Nanobody mutants against FlgD

The target is the basal-body rod modification protein FlgD from Betaproteobacteria.

Target sequence: MSTVNSATSSEVINNLQKTSSSGSPKAMEMGTQSSFLRLLTEQLKNQDPLSPMDNAQMTSQLAQISTVDGLGKLNTTLSTLLESSQSGEAMQAAALVGKGVMVSGNGLSLSSGKAYGGFELTSPADKVSVTIKDSNGLEVRTLELGDYDAGVFNFAWDGLTNNGSKAVDGSYSLSVKATRGDTSLSPTALQLGSVNSVLRTSAGSVSIDVGGGKLVTLSDIKQIL

Starting nanobody, numbered sequentially rather than by an antibody scheme: QVQLVESGGGMVQPGGSLRLSCAASGFTFSAADMSWVRRAPGKGPEWVSTINSFGGTTYYADSVKGRFTISRDNAKNTLYLQMNSLKPEDTALYYCARRRLPFSPGRGYDHWGQGTQVTVSS

This is the structural model for those sequences.
Amino acid sequence: MSTVNSATSSEVINNLQKTSSSGSPKAMEMGTQSSFLRLLTEQLKNQDPLSPMDNAQMTSQLAQISTVDGLGKLNTTLSTLLESSQSGEAMQAAALVGKGVMVSGNGLSLSSGKAYGGFELTSPADKVSVTIKDSNGLEVRTLELGDYDAGVFNFAWDGLTNNGSKAVDGSYSLSVKATRGDTSLSPTALQLGSVNSVLRTSAGSVSIDVGGGKLVTLSDIKQIL
Amino acid sequence: QVQLVESGGGMVQPGGSLRLSCAASGFTFSAADMSWVRRAPGKGPEWVSTINSFGGTTYYADSVKGRFTISRDNAKNTLYLQMNSLKPEDTALYYCARRRLPFSPGRGYDHWGQGTQVTVSS
Repeated sequence: MSTVNSATSSEVINNLQKTSSSGSPKAMEMGTQSSFLRLLTEQLKNQDPLSPMDNAQMTSQLAQISTVDGLGKLNTTLSTLLESSQSGEAMQAAALVGKGVMVSGNGLSLSSGKAYGGFELTSPADKVSVTIKDSNGLEVRTLELGDYDAGVFNFAWDGLTNNGSKAVDGSYSLSVKATRGDTSLSPTALQLGSVNSVLRTSAGSVSIDVGGGKLVTLSDIKQIL
Repeated sequence: QVQLVESGGGMVQPGGSLRLSCAASGFTFSAADMSWVRRAPGKGPEWVSTINSFGGTTYYADSVKGRFTISRDNAKNTLYLQMNSLKPEDTALYYCARRRLPFSPGRGYDHWGQGTQVTVSS
């Protein structure tokens, strides 16, 4: 049917995407996610009223990452917990459902002119920069972030390119460069995810769905938002 | 008001052990990454260790890795630093510090304790 008519193909794609996101606003209002978003909003408003993060846009990005299967994923999470009656790891992972997280990865999603990412440093850095590249690998923006201790850190991209133009919404990648004096460090890029469900692998270990088709372990989660 | 109160410092011989504690109040402890920072006599602050808000990830300065262990008890709102195999170079005032919240403006720490003195000498 999609090959008969461009509008029909568009409607089918929109319906599939709408189905995947149709419960997103209401799912985002569910207990844990609503509490997380309210807490994050209050923290950001209290920290910098002149330059606040747009929590509505972050909420929308989390909703887009938290695709399709809210009720099914809740059932899967409950089944995993019941099967893992002694697993503290599964209980820890289940407590994350509905929360935003930072996990290893270089994905960066620009939506409504905002993107959110992070990095991990295992040792202090005097200078950290983030380079944002488009799908062709071309540099779009470099952010100079300054000095940091070791730990996990976050940044937001305002969607502006190096020359001040607006980048098109879509998928980008990030790379992080960090130095201490003349020594190059090896920071880990982090990407935003939303915990949708907890799964058990065929090997019996616990796997966490962080959206966008990405499965991680509890140890891959570097920050809870 | 945010309060961080360190304790557990003291004098110890080289090779000895101490356990530092930091009692936290006035904020949601389980939402914050926490660090230990030390200041030796005549030196600037030196980062020692960081633990994330849920305790799953820890970071250590090279000078203490393998000897120090950071931990937290979110039910008791307490941060710990177990210090083993202490050396004279570990002599310093040790501070508990709260790291800035995710996506907040600025970098580093927004609150500090008063510090607890650790002295390693024979």

All structures and binding outcomes here are computed predictions, and none has been measured in an experiment.

The first mutant, S104W in CDR3, is predicted to diminish binding sharply relative to the starting nanobody, which remains the baseline. Neither serine nor tryptophan keeps a steady contact with the target. The pose shifts and binder Arg99 gains a hydrogen bond to the backbone of target Val152, so the contacts do not explain the loss.

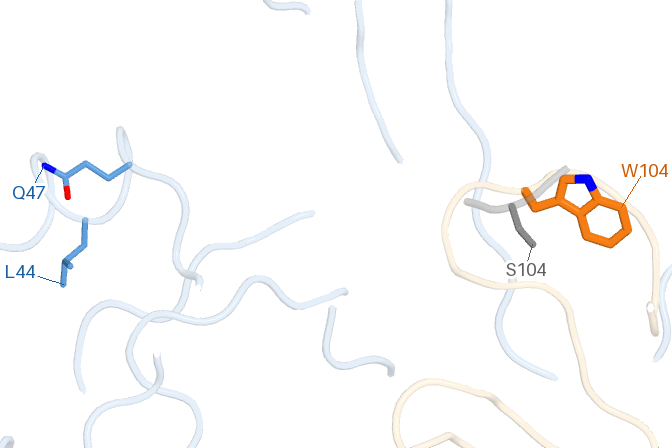
S104W near target Leu44 and Gln47, with the old side chain gray, the new one orange and target residues blue. Each close-up shows one of several predicted models, with close polar atoms joined by dashes; the text follows the consensus of the predictions, so the two can differ.

P105N, at the next CDR3 position, gives a poorer predicted binder. Neither residue has a lasting target contact, but the nanobody shifts and its Phe54 loses touch with target Ile221. Proline restricts the backbone, so the more flexible asparagine may hold the loop less well in shape.

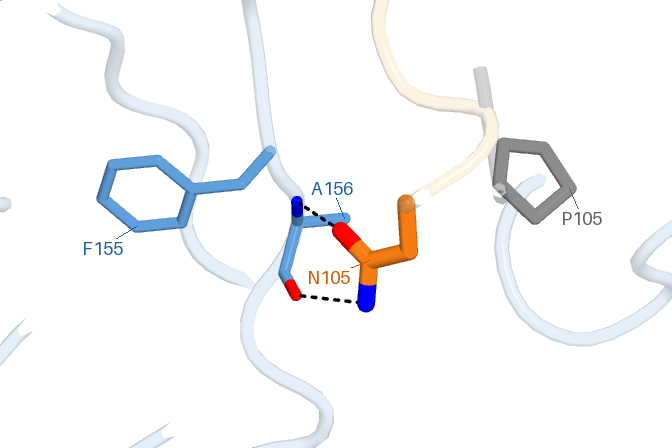
P105N beside target Phe155 and Ala156, with the old binder laid onto the new pose.

F54S in CDR2 leaves predicted binding about the same, and the swap is not kept. The phenylalanine lies against target Ile221, Lys222, Gln223 and Ile224, whereas the small serine, in a shifted pose, has no steady partner. The ring's contacts therefore seem to contribute little in this baseline.

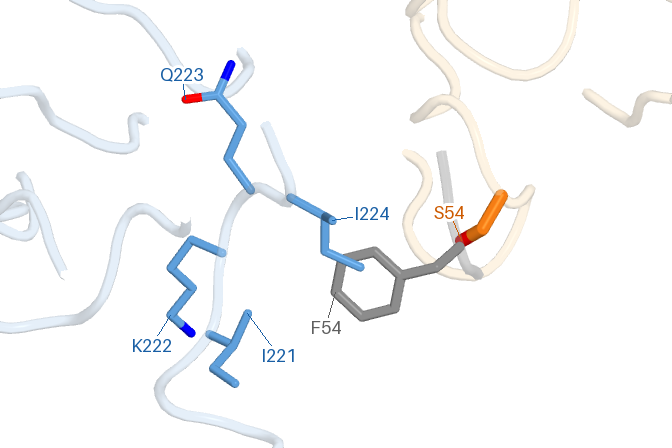
F54S with target Ile221, Lys222, Gln223 and Ile224.

The CDR3 mutant F103G is a much poorer predicted binder. Binder Phe103 rests against target Tyr116, Asn154 and Leu225, while glycine only grazes Asn154. The pose moves, and binder Phe54 parts from target Ile221. Removing the ring probably leaves a partly hydrophobic patch uncovered, and glycine may also loosen the loop.

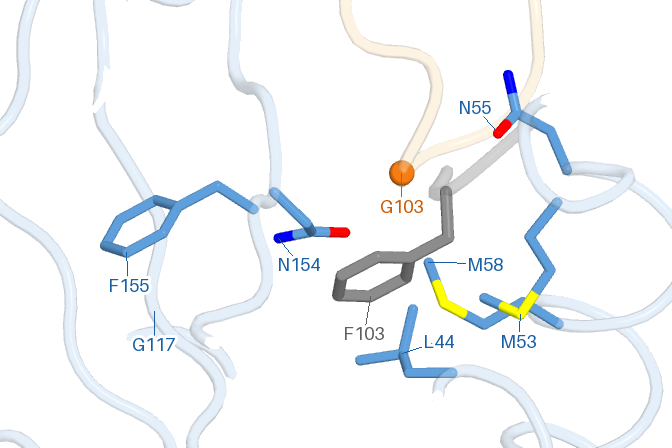
F103G among target residues including Met58, Gly117, Asn154 and Phe155.

F103D, at the same position, is predicted to diminish binding. The nanobody adopts a different pose, in which the aspartate meets target Thr32 and Gln33 and forms hydrogen bonds with Gln33 that involve each residue's backbone. These polar contacts apparently do not make up for those of the ring, whose original site seems ill suited to a short, charged side chain.

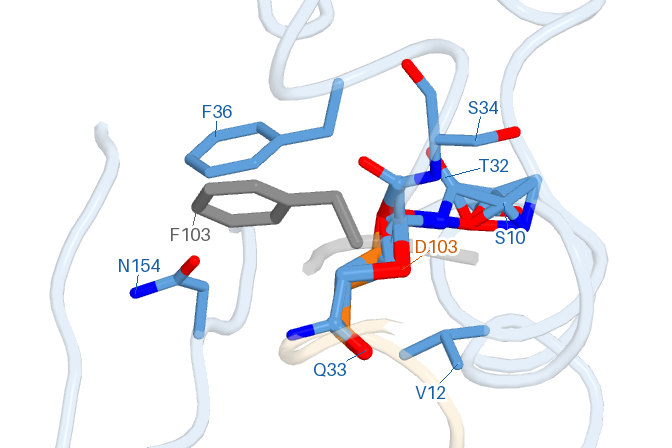
F103D with target Thr32, Gln33, Ser34 and Asn154, the old binder overlaid on the new pose.

With S104P in CDR3, predicted binding diminishes greatly. Proline, like the serine it replaces, has no stable target contact, and in the shifted pose binder Phe54 loses target Ile221. Since tryptophan also fares badly here, the loop may depend on serine's small size or its hydroxyl, though the contacts cannot confirm this.

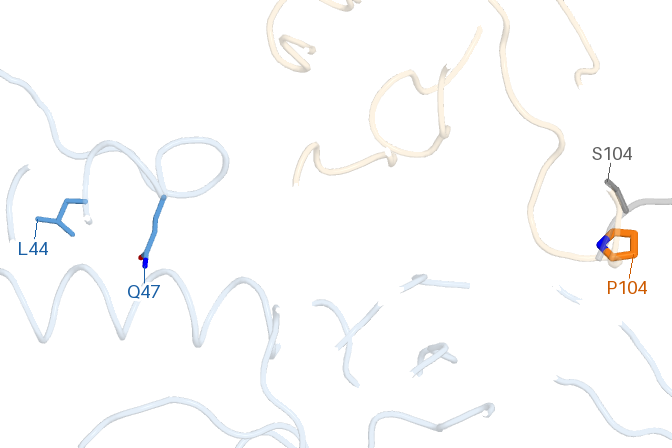
S104P near target Leu44 and Gln47.

Y59L in CDR2 makes a far poorer predicted binder. The tyrosine hydrogen-bonds to target Glu120 and lies across Glu120, Thr122, Ala150 and Gly151. Leucine retains only Thr122 and Ala150 as the pose shifts. It is shorter and has no hydroxyl to offer the carboxylate, so both the lost bond and the smaller contact surface probably matter.

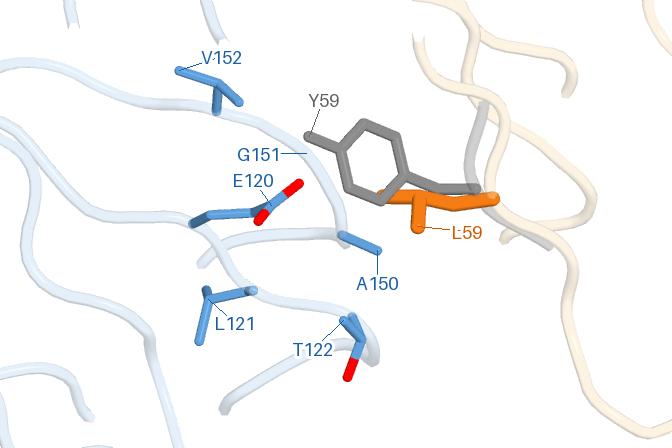
Y59L with target residues including Glu120, Thr122, Ala150 and Gly151.

The CDR3 swap R99P is predicted to diminish binding severely. Arginine leans on target Phe153, whereas proline has no consistent contact and the nanobody docks differently. Besides removing a long, positive side chain, proline may distort the backbone at the base of CDR3 and displace the rest of the loop.

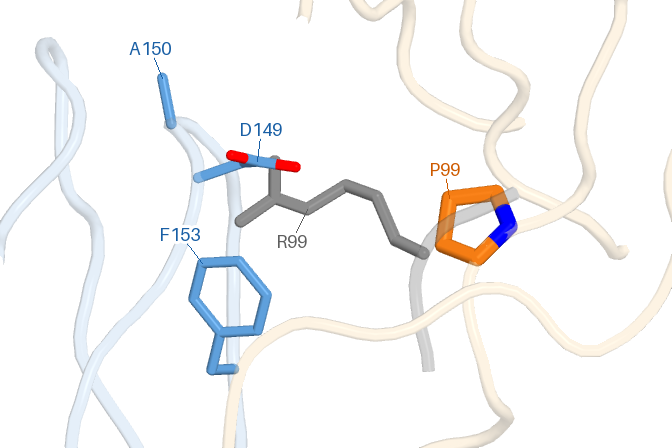
R99P beside target Asp149, Ala150 and Phe153.

F103I in CDR3 yields a much poorer predicted binder. Isoleucine gives up target Tyr116 and Leu225 and only brushes Asn154. In the shifted pose, binder Pro102 gains a backbone-to-backbone hydrogen bond with target Asn154, and binder Arg107 gains salt bridges with target Asp126 and Asp149, but these do not compensate. Taken with the glycine and aspartate mutants, this suggests that the site needs the reach and flat face of a ring, beyond hydrophobicity alone.

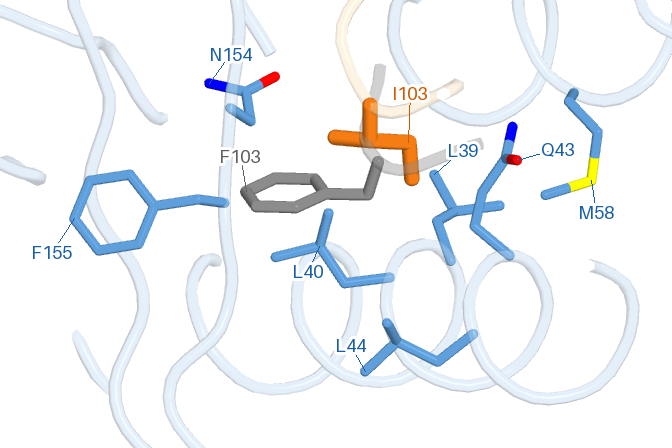
F103I among target residues including Leu44, Met58, Asn154 and Phe155.

R107K in CDR3 is predicted to boost binding, and this mutant becomes the baseline. Lysine keeps arginine's hydrogen bonds to the backbone of target Leu145 and Asp147, as well as its contact with Tyr148, but loses the salt bridge with Asp147. The pose shifts, bringing binder Phe103 against target Met102. The compact amine may fit this stretch of backbone better and let CDR3 settle more closely.

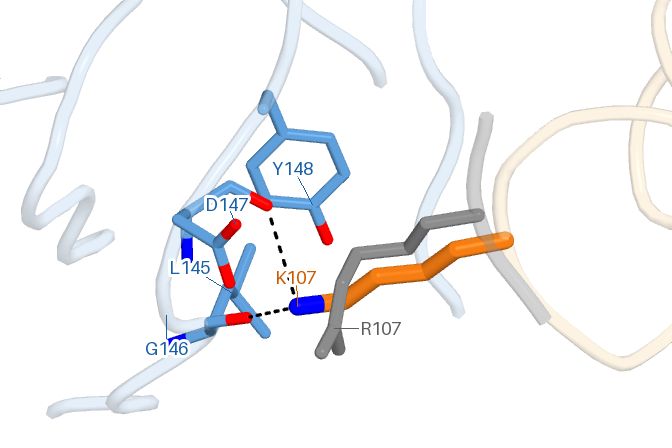
R107K with target Leu145, Gly146, Asp147 and Tyr148.

Adding N52L in CDR2 gives a better predicted binder, so the baseline now carries N52L/R107K. Asparagine makes only glancing contact with target Lys222, while leucine sits against target Val152. As the pose adjusts, binder Phe54 also reaches target Leu96 and Leu218. The gain plausibly comes from pairing a nonpolar side chain with the valine, together with the added hydrophobic contact nearby.

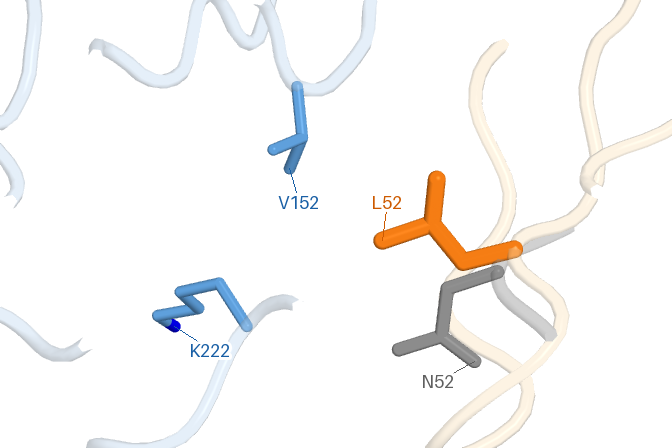
N52L with target Val152 and Lys222.

L101H in CDR3 diminishes predicted binding relative to this baseline and is dropped. Binder Leu101 rests against target Gln47, and histidine keeps no steady contact there or elsewhere. The more polar, flat imidazole probably fits along the glutamine less well than leucine does.

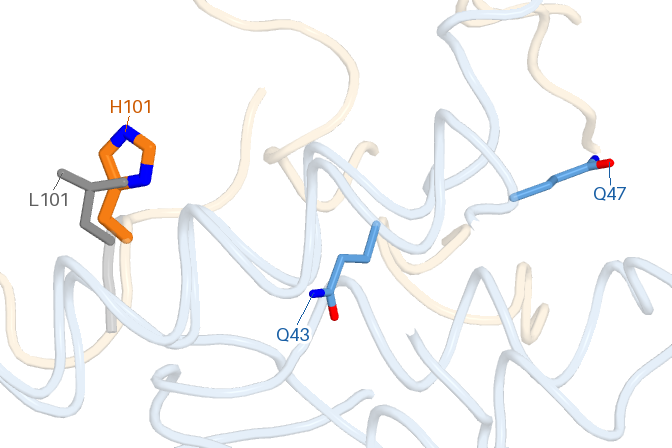
L101H near target Gln43 and Gln47.

The CDR3 mutant K107W is a poorer predicted binder, so lysine stays. Tryptophan keeps the hydrogen bond to the backbone of target Asp147 and the contact with Tyr148, and spreads onto Asp149 and Phe153. However, the bond to the backbone of target Leu145 disappears, and the shifted pose separates binder Phe54 from target Leu218. The extra surface seems a poor exchange for those contacts and for a positive charge beside an acidic loop.

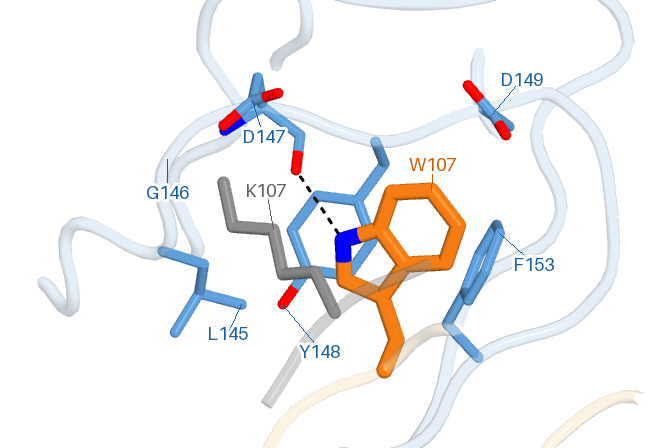
K107W with target Leu145 through Asp149 and Phe153.

L52R in CDR2 is predicted to diminish binding, and leucine is retained. Arginine still meets target Val152, and it also touches target Lys222 and hydrogen-bonds to its backbone. The contacts alone do not account for the result. One possibility is that confining a positive charge between a valine and a lysine costs more than the new bond returns.

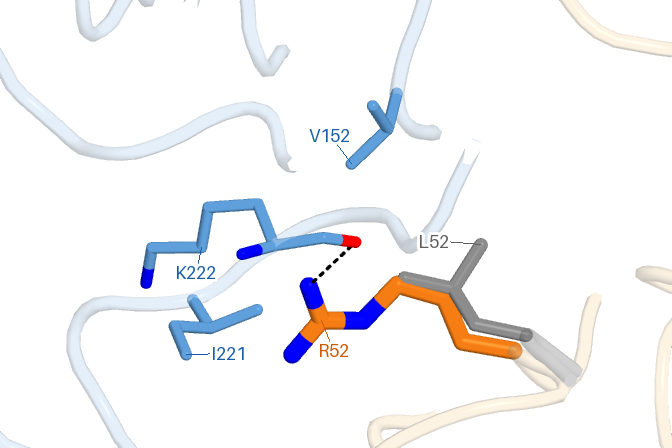
L52R with target Val152, Ile221 and Lys222.

R99K in CDR3 leaves predicted binding essentially unchanged and is not carried forward. In the baseline, binder Arg99 forms a salt bridge with target Asp149 and lies against Phe153. Lysine trades these for a hydrogen bond to the backbone of target Val152. Set beside the proline mutant, this suggests that a long, flexible, positive residue serves here even when its partners change.

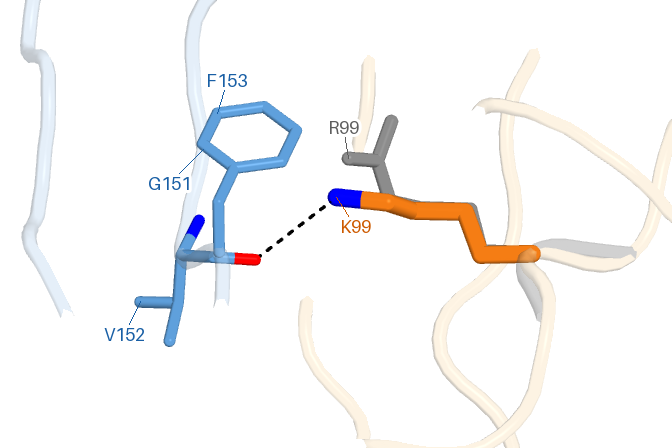
R99K with target Gly151, Val152 and Phe153, the old binder superimposed on the new pose.

The best design overall is N52L/R107K, a far better predicted binder than the starting nanobody, with a confidently modelled interface.

Final sequence: QVQLVESGGGMVQPGGSLRLSCAASGFTFSAADMSWVRRAPGKGPEWVSTILSFGGTTYYADSVKGRFTISRDNAKNTLYLQMNSLKPEDTALYYCARRRLPFSPGKGYDHWGQGTQVTVSS

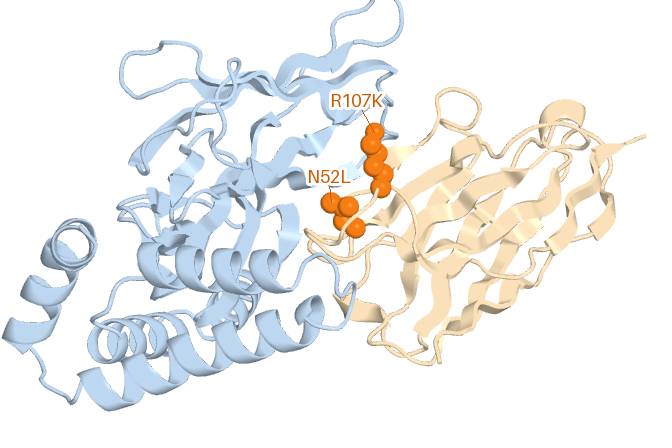
The whole final complex, with the target pale blue, the binder pale orange and the side chains changed by N52L/R107K as orange spheres.

The predictions favor a binder that covers the target's Leu145 to Phe155 stretch and the neighboring strands, mainly through CDR2 and CDR3. Binder position 103 favors phenylalanine, which in the final model contacts target Met58, Met102, Tyr116, Asn154, Phe155 and Leu225. Binder position 59 favors tyrosine, which can hydrogen-bond to target Glu120. Leucine suits binder positions 52 and 101, against target Val152 and Gln47 respectively. Lysine is the best residue tried at binder position 107, where it bonds to the backbone of target Leu145 and Asp147, while position 99 accepts arginine or lysine. Binder Trp47, Pro102 and Tyr109 also line the interface but are untested, and binder Phe54 appears dispensable, at least in the starting design.

Within the binder, the predictions disfavor removing the ring at 59 or 103, placing arginine at 52, histidine at 101 or tryptophan at 107, and putting proline at 99. They also favor keeping Ser104 and Pro105, which may shape CDR3. New hydrogen bonds or salt bridges do not by themselves make a better predicted binder against this target.